The binder covers a mostly greasy stretch of its target, made of leucines, a valine, an alanine and a phenylalanine, with some polar and charged groups among them. The target is the Fe-S cluster assembly iron-binding protein IscA from Romboutsia lituseburensis. The binder is an 80-residue minibinder. The structures and outcomes below all come out of a computer model, and none was measured at the bench. Whether any of these designs really binds is unknown.

Target sequence: MEILITQPAKAELDKLLKNSEHKYIRIVTKRESIFEKGRLDFTFDKKEDDDLLFKAEGYEIVINVKLAAQLQNLTISYGGLLSRDKFTVETDFGLFKY

Starting binder sequence: NFDPPEFAAMLKGASIAELTMILNDLLRQRESTIRQLEAVRNGTDAAADKKQKILILETRLEIVNQAIAMTEAALREKSQ

Backbone model:
């Protein structure tokens, strides 16, 4: 599992981590309804026993082992073509996206 | 994220053609996972890194095998 973090995302993560009580970046799935495809996101959290720890570019990233098993490579980016001020978490592969 | 009750519900609504496509994709993923496990086990990674890669791939294999079994059961049910 390789994890890439873009320079704009690093800048924004540093701002958020400065004010966070938790140092770990947790990769999560988000879905607003059962009728929508899930997406990847992150939160700041503590490390749990069933997490895998990845160190990427000076950040500590935790992913539940069952979620990590369904992913291949991650990219955390910030901003986009629409000039939105949002993070995006993407993977090259997601085993179950239904 | 794999959720067995949600997956079961999706399979129940799927056609035989859709179930066959799902099964074929899962079988390809199983074969790929087994090959990756063999490569890691026979490779030269450091012991700690090898252990983590194996844990990830074995967990994936468990999930894929469960999904295959559920899809096969759904196919048998629709074929009766």
């Amino acid at each position: 599992m390789e994890i890439l973090i873009t320079q704009p995302a690093k800048a924004e993560l540093d701002k958020l981590l400065k004010n966070s009580e938790h140092k770990y970046i947790r990769i999560v799935t988000k879905r607003e309804s059962i009728f929508e495809k899930g997406r990847l996101d992150f939160t700041f959290d503590k490390k749990e026993d069933d997490d895998l720890l990845f160190k990427a570019e000076g950040y500590e990233i935790v992913i539940n082992v069952k979620l990590a098993a369904q992913l291949q490579n991650l990219t955390i980016s910030y901003g986009g073509l629409l000039s939105r001020d949002k993070f995006t978490v993407e993977t090259d592969f997601g085993l179950f996206k239904y | 994220n794999f959720d067995p009750p949600e997956f079961a519900a999706m399979l129940k609504g799927a056609s035989i053609a859709e179930l066959t496509m799902i099964l074929n994709d899962l079988l390809r993923q199983r074969e790929s996972t087994i090959r990756q496990l063999e490569a890691v086990r026979n490779g030269t990674d450091a012991a700690a890194d090898k252990k983590q890669k194996i844990l990830i791939l074995e967990t994936r294999l468990e999930i894929v095998n469960q999904a295959i079994a559920m899809t096969e059961a759904a196919l048998r049910e629709k074929s009766q």

In the starting design, the binder's helix 3 lies along the target's Leu52, Val65, Lys66, Ala69, Gln70 and Leu71. The binder's first residues and its helices 1 and 2 gather around the target's Phe96, with Leu95 and Arg31 nearby. Each step below changes the running best, which at the outset is this starting design.

## Step 1: isoleucine 63 to lysine

Problem: Binder Ile63, in helix 3, rests against the target's Gln70 and Phe96. What happens when this greasy side chain becomes a long, positively charged one?

Solution: Predicted binding is far weaker, so the starting design remains the running best. Lys63 has no steady contact with the target, and the whole binder shifts. Phe2, Phe7 and Leu26 of the binder all come away from the target's Phe96. A likely reason is that a charged group is poorly suited to a place among greasy neighbors.

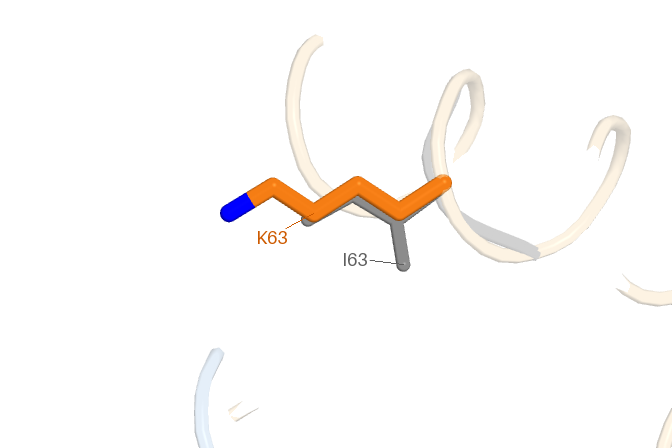
Close-up of isoleucine 63 to lysine, with the old binder laid onto the new pose: the old side chain is gray and the new one orange, while target residues, drawn blue in these close-ups, are absent because none is close enough. Dashes in these pictures mark polar contacts in a single prediction; the text goes by what most predictions agree on, which may be fewer bonds.

## Step 2: glutamate 6 to threonine

Problem: Glu6, in the binder's helix 1, forms a salt bridge with the target's Arg31. Threonine is smaller and uncharged. Does the design need that charge pair?

Solution: The threonine version is superior by the score and becomes the running best. Thr6 itself has no steady contact. Elsewhere, the binder's Ile22 now meets the target's Tyr98, Asn1 rests on Phe96, and Phe2 moves from Phe96 to Gln70, while Phe7 and Leu26 leave Phe96. The lost salt bridge cannot explain a gain; the rearranged contacts may contribute, but that is only an inference.

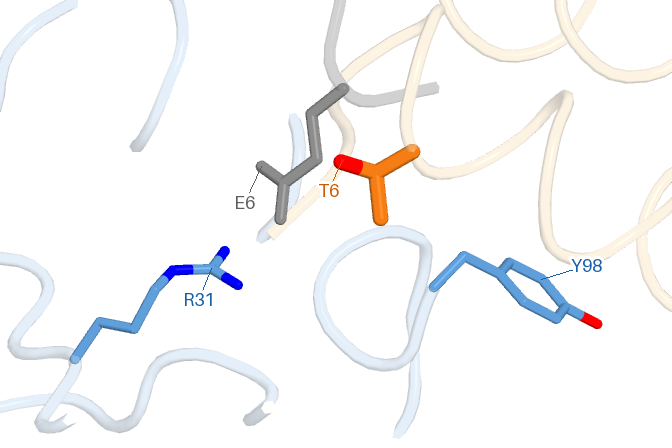
Close-up of glutamate 6 to threonine, with the target's Arg31 and Tyr98.

## Step 3: asparagine 1 to isoleucine

Problem: Asn1, in the loop that opens the binder, touches the target's Thr29 and Phe96 and shares a backbone-to-backbone hydrogen bond with Phe96. Can a greasy isoleucine take its place?

Solution: By the score, this mutation is far inferior, and the running best is unchanged. Ile1 still touches Thr29 and now reaches Leu67, but the hydrogen bond with Phe96 is gone. The binder's Phe2 also leaves Gln70, and Gln29 loses its hold on Gly94. Isoleucine's extra greasy contact probably does not repay the lost polar one.

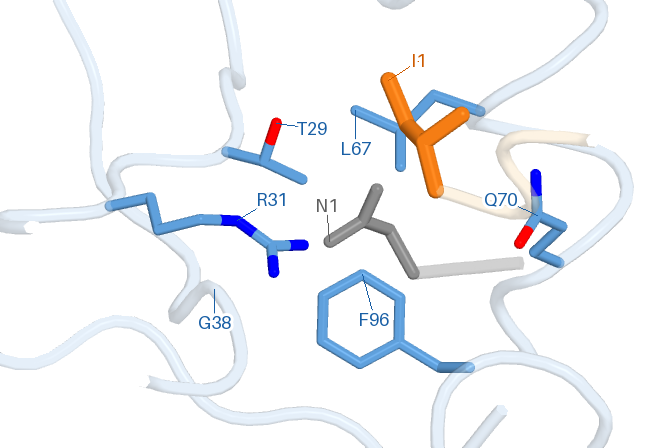
Close-up of asparagine 1 to isoleucine, with the target's Thr29, Arg31, Gly38, Leu67, Gln70 and Phe96.

## Step 4: leucine 55 to glycine

Problem: Leu55, in helix 3 of the binder, sits against the target's Val65. Glycine has no side chain beyond a hydrogen. How much does this one greasy contact matter?

Solution: The glycine design is a far poorer predicted binder, and leucine stays in the running best. Gly55 makes no steady contact, so the cover over Val65 from this position disappears. The simplest inference is that the site misses the greasy bulk, though glycine also tends to loosen a helix.

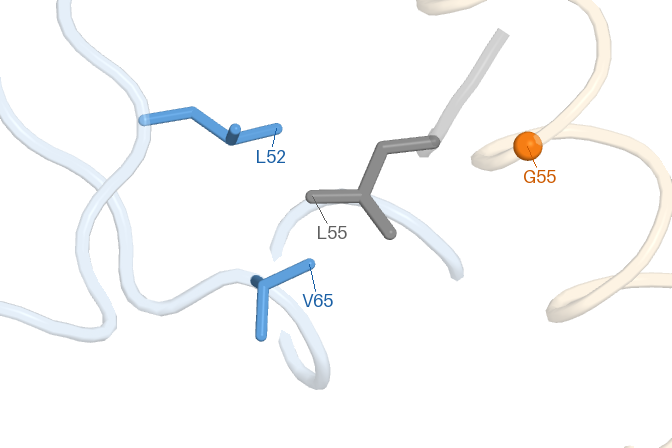
Close-up of leucine 55 to glycine, with the target's Leu52 and Val65.

## Step 5: leucine 55 to valine

Problem: The same leucine, still resting on the target's Val65, is now exchanged for valine, which is greasy but slightly smaller. Is the exact shape important here?

Solution: Predicted binding is about the same, and the running best keeps its leucine. Val55 only grazes Leu52 and Val65, while the binder's Thr59 now touches Val65 too. Valine probably keeps enough greasy surface to serve, which glycine could not.

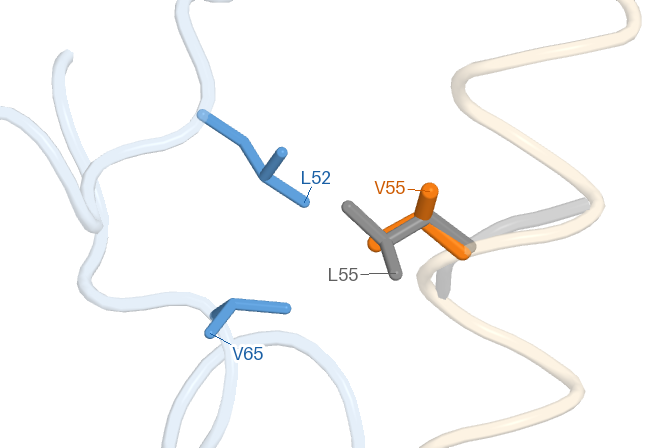
Close-up of leucine 55 to valine, with the target's Leu52 and Val65.

## Step 6: arginine 60 to phenylalanine

Problem: Arg60, in the binder's helix 3, lies against the target's Ala69, and its side chain hydrogen-bonds to the backbone of Ala69 and Leu71. Could a large aromatic ring do the same job?

Solution: Predicted binding is much weaker, so the mutation is not carried forward. Phe60 covers Ala69, Leu95 and Phe96, a broader greasy patch than before, yet it makes neither hydrogen bond. Asn1 also loses its contacts with Phe96. The likeliest reason is that phenylalanine's side chain cannot hydrogen-bond to the target's backbone as arginine's does.

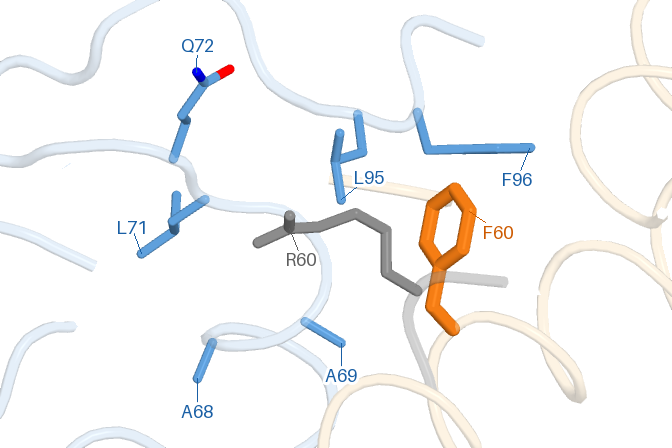
Close-up of arginine 60 to phenylalanine, with the target's Ala68, Ala69, Leu71, Gln72, Leu95 and Phe96.

## Step 7: glutamine 52 to leucine

Problem: Gln52, near the start of helix 3 in the binder, touches the target's Leu52, and its side chain hydrogen-bonds to the backbone of Leu53. Would a purely greasy residue suit this leucine-rich strand better?

Solution: The leucine version is a poorer predicted binder, and glutamine is retained. Leu52 of the binder still rests on Leu52 of the target, but the hydrogen bond to Leu53 is missing. Since the greasy contact survives, the lost polar one is the probable cause.

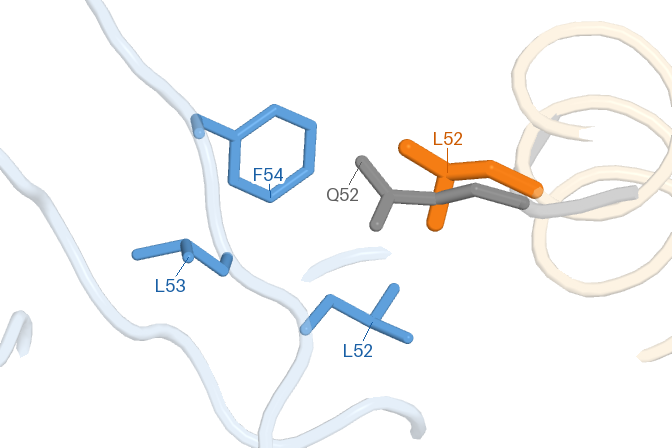
Close-up of glutamine 52 to leucine, with the target's Leu52, Leu53 and Phe54.

## Step 8: isoleucine 63 to proline

Problem: In the running best, Ile63 of the binder touches the target's Leu95. Proline is also greasy, but it is rigid. Does it fit at this point in helix 3?

Solution: By the score, proline is inferior, and isoleucine remains. Pro63 still touches Leu95, and the binder's Phe2 and Thr59 even gain contacts with Leu95 and Val65. The contacts therefore do not explain the drop. A reasonable guess is that proline, a poor fit inside a helix, strains the binder itself.

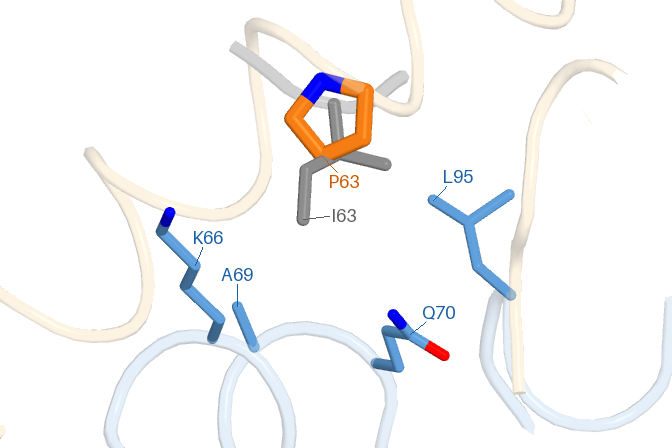
Close-up of isoleucine 63 to proline, with the target's Lys66, Ala69, Gln70 and Leu95.

## Step 9: isoleucine 56 to lysine

Problem: Ile56, in the binder's helix 3, rests on the target's Leu52 and Phe54. Lysine is longer and carries a positive charge. Does a charge belong here?

Solution: This mutation gives stronger predicted binding, and the design carrying it becomes the running best, with threonine 6 still in place. Lys56 touches Met1, Leu52 and Ala68, and its side chain hydrogen-bonds to the backbone of Leu71. It gives up Phe54. Lysine probably succeeds because its long chain offers greasy contact along its length and a polar group at its tip.

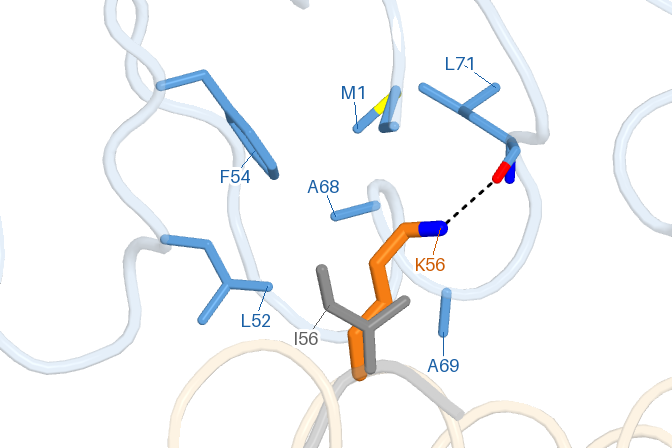
Close-up of isoleucine 56 to lysine, with the target's Met1, Leu52, Phe54, Ala68, Ala69 and Leu71.

## Step 10: glutamine 52 to histidine

Problem: Gln52 of the binder still touches the target's Leu52 and hydrogen-bonds to the backbone of Leu53. Histidine is polar too, but ring-shaped. Is polarity alone enough?

Solution: It does not appear to be: the histidine design is a poorer predicted binder, and the running best stands. His52 keeps its contact with Leu52 but makes no hydrogen bond to Leu53. As with leucine, the missing hydrogen bond is the likely reason; a polar side chain must also have the right size and shape.

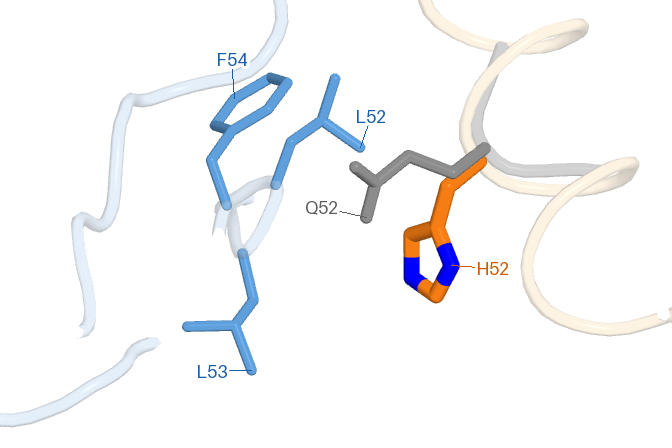
Close-up of glutamine 52 to histidine, with the target's Leu52, Leu53 and Phe54.

## Step 11: threonine 59 to leucine

Problem: Thr59, in helix 3 of the binder, touches the target's Val65 and Ala69. Leucine is larger and greasier. Does more bulk help against these small greasy residues?

Solution: Predicted binding is weaker, and threonine keeps its place. Leu59 holds both contacts and adds one with Lys66, so the contacts do not account for the result. Leucine's extra bulk may fit this spot less well, but nothing here confirms that.

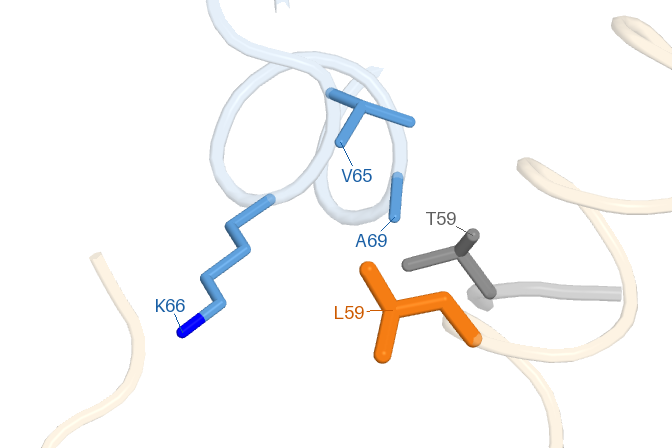
Close-up of threonine 59 to leucine, with the target's Val65, Lys66 and Ala69.

## Step 12: phenylalanine 2 to isoleucine

Problem: Phe2, in the binder's opening loop, rests on the target's Gln70, and its backbone hydrogen-bonds to that same residue. Isoleucine keeps the greasiness but not the ring. Is the ring needed?

Solution: The isoleucine design is far inferior by the score and is set aside. Ile2 keeps the backbone hydrogen bond but no longer rests on Gln70. Farther off, the binder's Phe7 and Leu26 leave Tyr98. The smaller, non-aromatic side chain probably fills the space less well.

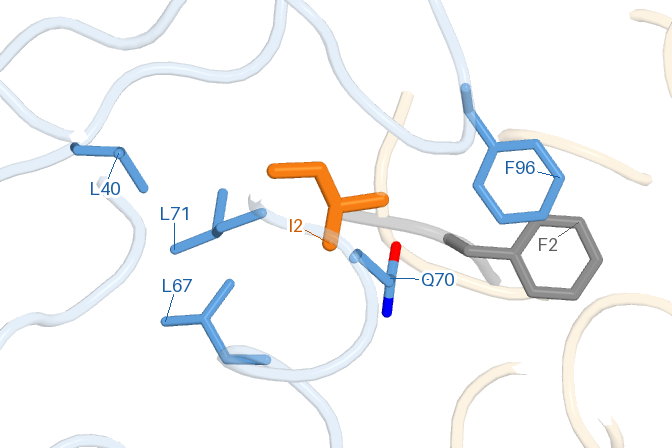
Close-up of phenylalanine 2 to isoleucine, with the target's Leu40, Leu67, Gln70, Leu71 and Phe96.

## Step 13: arginine 60 to methionine

Problem: Arg60 of the binder lies on the target's Ala69 and hydrogen-bonds to the backbone of Ala69 and Leu71. Methionine is long and flexible but uncharged. Is length sufficient?

Solution: With methionine, the design is a far poorer predicted binder, and arginine stays. Met60 touches Ala69 and Phe96 but makes neither hydrogen bond. Gln29 also loses its contacts with Gly94, and Lys56 leaves Met1. The absent hydrogen bonds are again the probable cause, as with phenylalanine.

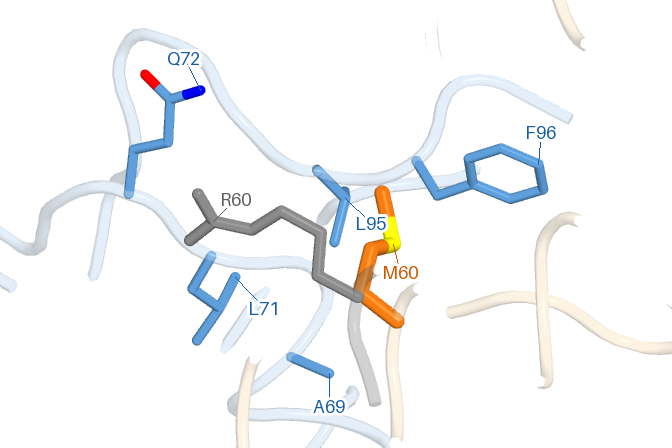
Close-up of arginine 60 to methionine, with the target's Ala69, Leu71, Gln72, Leu95 and Phe96.

## Step 14: glutamine 52 to methionine

Problem: Gln52 of the binder touches the target's Leu52 and hydrogen-bonds to the backbone of Leu53. Methionine is similar in length but lacks the polar end. What does the swap do?

Solution: Predicted binding falls a long way, and the running best does not change. Met52 touches Leu52 and Phe54, without the hydrogen bond to Leu53. The salt bridge between the binder's Asp25 and the target's Lys97 also goes, as do contacts made by Gln29 and Lys56. Losing glutamine's polar end likely matters more than gaining Phe54.

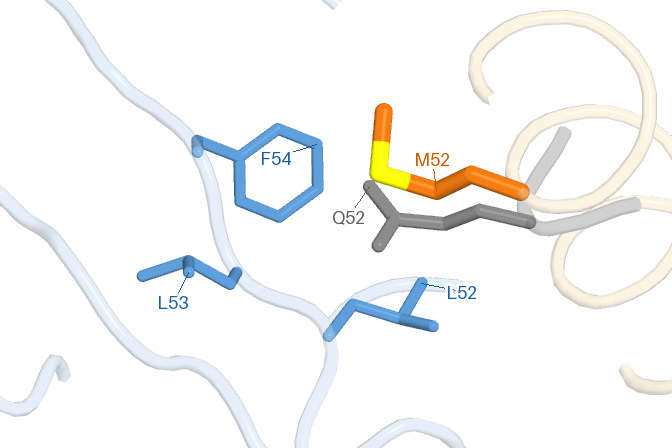
Close-up of glutamine 52 to methionine, with the target's Leu52, Leu53 and Phe54.

## Step 15: lysine 56 to asparagine

Problem: Lys56 of the binder touches the target's Met1, Leu52 and Ala68 and hydrogen-bonds to the backbone of Leu71. Asparagine is polar but much shorter. Can it reach far enough?

Solution: The asparagine version is inferior by the score, so lysine stays. Asn56 still touches Leu52 and hydrogen-bonds to the backbone of Ala69 instead of Leu71, but Met1 and Ala68 are out of contact. Its shorter side chain is the likely reason.

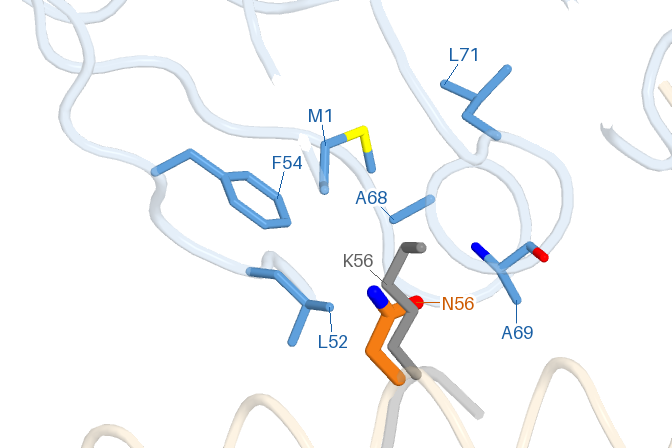
Close-up of lysine 56 to asparagine, with the target's Met1, Leu52, Phe54, Ala68, Ala69 and Leu71.

## Step 16: glutamine 52 to phenylalanine

Problem: Gln52 of the binder, with its contact on the target's Leu52 and its hydrogen bond to the backbone of Leu53, now gives way to a large aromatic residue. Can a broad greasy surface make up for lost polarity?

Solution: Apparently not, since this is a far poorer predicted binder and glutamine remains. Phe52 covers Leu52, Leu53 and Phe54, but the hydrogen bond is gone and Lys56 leaves Met1. Losing the polar contact fits the result here, as it does for the other replacements at this position.

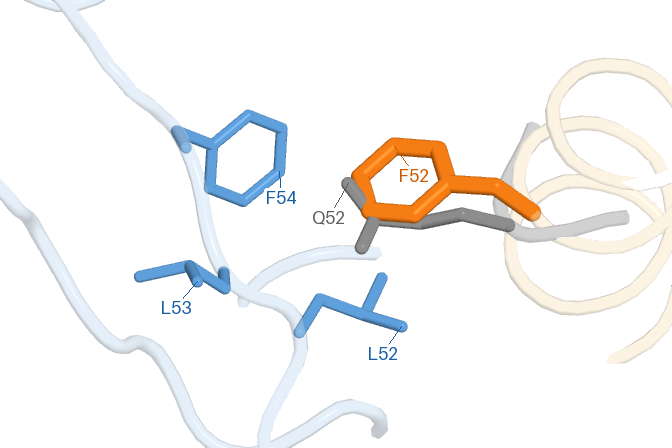
Close-up of glutamine 52 to phenylalanine, with the target's Leu52, Leu53 and Phe54.

## Step 17: leucine 26 to alanine

Problem: Leu26, in the binder's helix 2, rests against the target's Tyr98. Alanine is greasy but small. Does the size of this side chain count?

Solution: Predicted binding is far weaker, and the mutation is dropped. Ala26 merely brushes Phe96. The binder's Ile22 also comes off Tyr98, and Asp25 loses both its salt bridge with Lys97 and its hydrogen bond to Tyr98. Alanine is probably too small to hold the tyrosine.

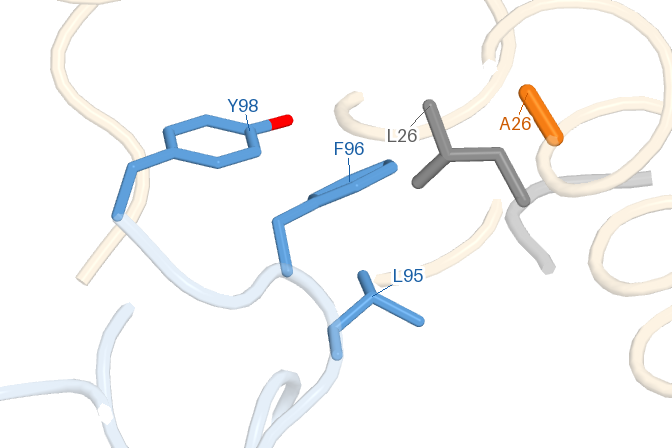
Close-up of leucine 26 to alanine, with the target's Leu95, Phe96 and Tyr98.

## Step 18: phenylalanine 7 to isoleucine

Problem: Phe7, in helix 1 of the binder, also touches the target's Tyr98. Isoleucine is greasy without being aromatic. Will it serve?

Solution: The isoleucine design is far inferior by the score, and phenylalanine is kept. Ile7 has no steady contact with the target. Leu26 leaves Tyr98 as well, and Asp25 loses its salt bridge with Lys97. The smaller side chain, lacking an aromatic ring, probably cannot meet the tyrosine as phenylalanine does.

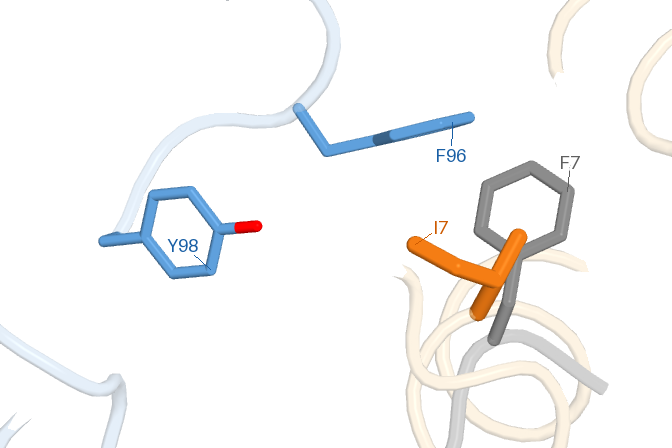
Close-up of phenylalanine 7 to isoleucine, with the target's Phe96 and Tyr98.

## Step 19: isoleucine 22 to tyrosine

Problem: Ile22, in the binder's helix 2, is another neighbor of the target's Tyr98. Tyrosine would set an aromatic ring near an aromatic ring. Is that an improvement?

Solution: It makes a far poorer predicted binder, and the running best is unchanged. Tyr22 finds no steady contact. Leu26 turns from Tyr98 to Phe96, and Asp25 loses its contacts with Lys97 and Tyr98. Tyrosine is probably too bulky or too polar for this place.

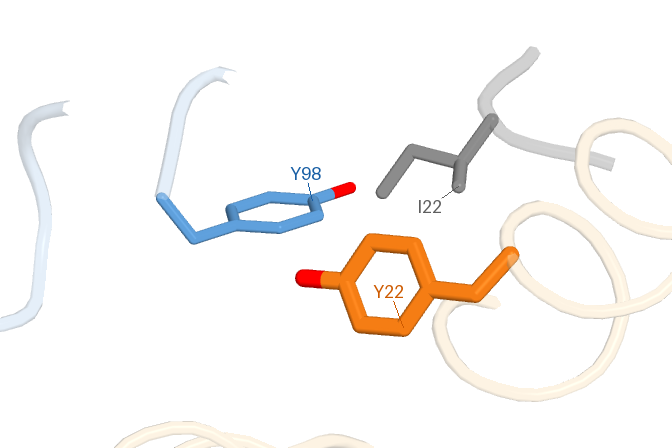
Close-up of isoleucine 22 to tyrosine, with the target's Tyr98.

## What this target wants from a binder

The overall best is the design from step 9, which differs from the start by glutamate 6 to threonine and isoleucine 56 to lysine. Its predicted binding is far stronger than the starting design's.

Final binder sequence: NFDPPTFAAMLKGASIAELTMILNDLLRQRESTIRQLEAVRNGTDAAADKKQKILKLETRLEIVNQAIAMTEAALREKSQ

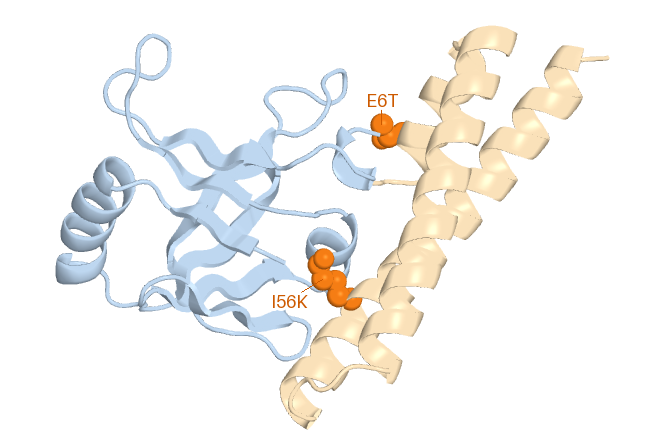
The whole final complex, with the target pale blue, the binder pale orange, and the side chains that differ from the start as orange spheres.

Along the binder's helix 3, the predictions favor side chains that combine reach with polarity. Gln52 and Arg60 hydrogen-bond to the target's backbone, and every replacement tried at either position loses those bonds and scores worse, even when it gains greasy contact. Position 56 favors a long lysine over isoleucine or the shorter asparagine. Position 55 needs greasy bulk, with leucine and valine about equal and glycine far worse. Position 63 favors isoleucine; lysine and proline both do worse, though lysine was tried only in the starting design. Threonine is preferred to leucine at position 59, for reasons the contacts do not show.

Around the target's Tyr98, the predictions favor a fitted greasy cluster: Phe7, Ile22 and Leu26. Beside it, Asp25 pairs with Lys97, but Asp25 was never changed itself, so its own worth is uncertain. In the opening loop, Asn1 and Phe2 are both favored over isoleucine.

What the predictions advise against is trading a backbone-binding polar side chain for a greasy one, shrinking or reshaping the cluster at Tyr98, and placing glycine or proline at the helix 3 positions where they were tried. Nor is every salt bridge worth keeping: threonine 6 scores better than the glutamate that paired with Arg31.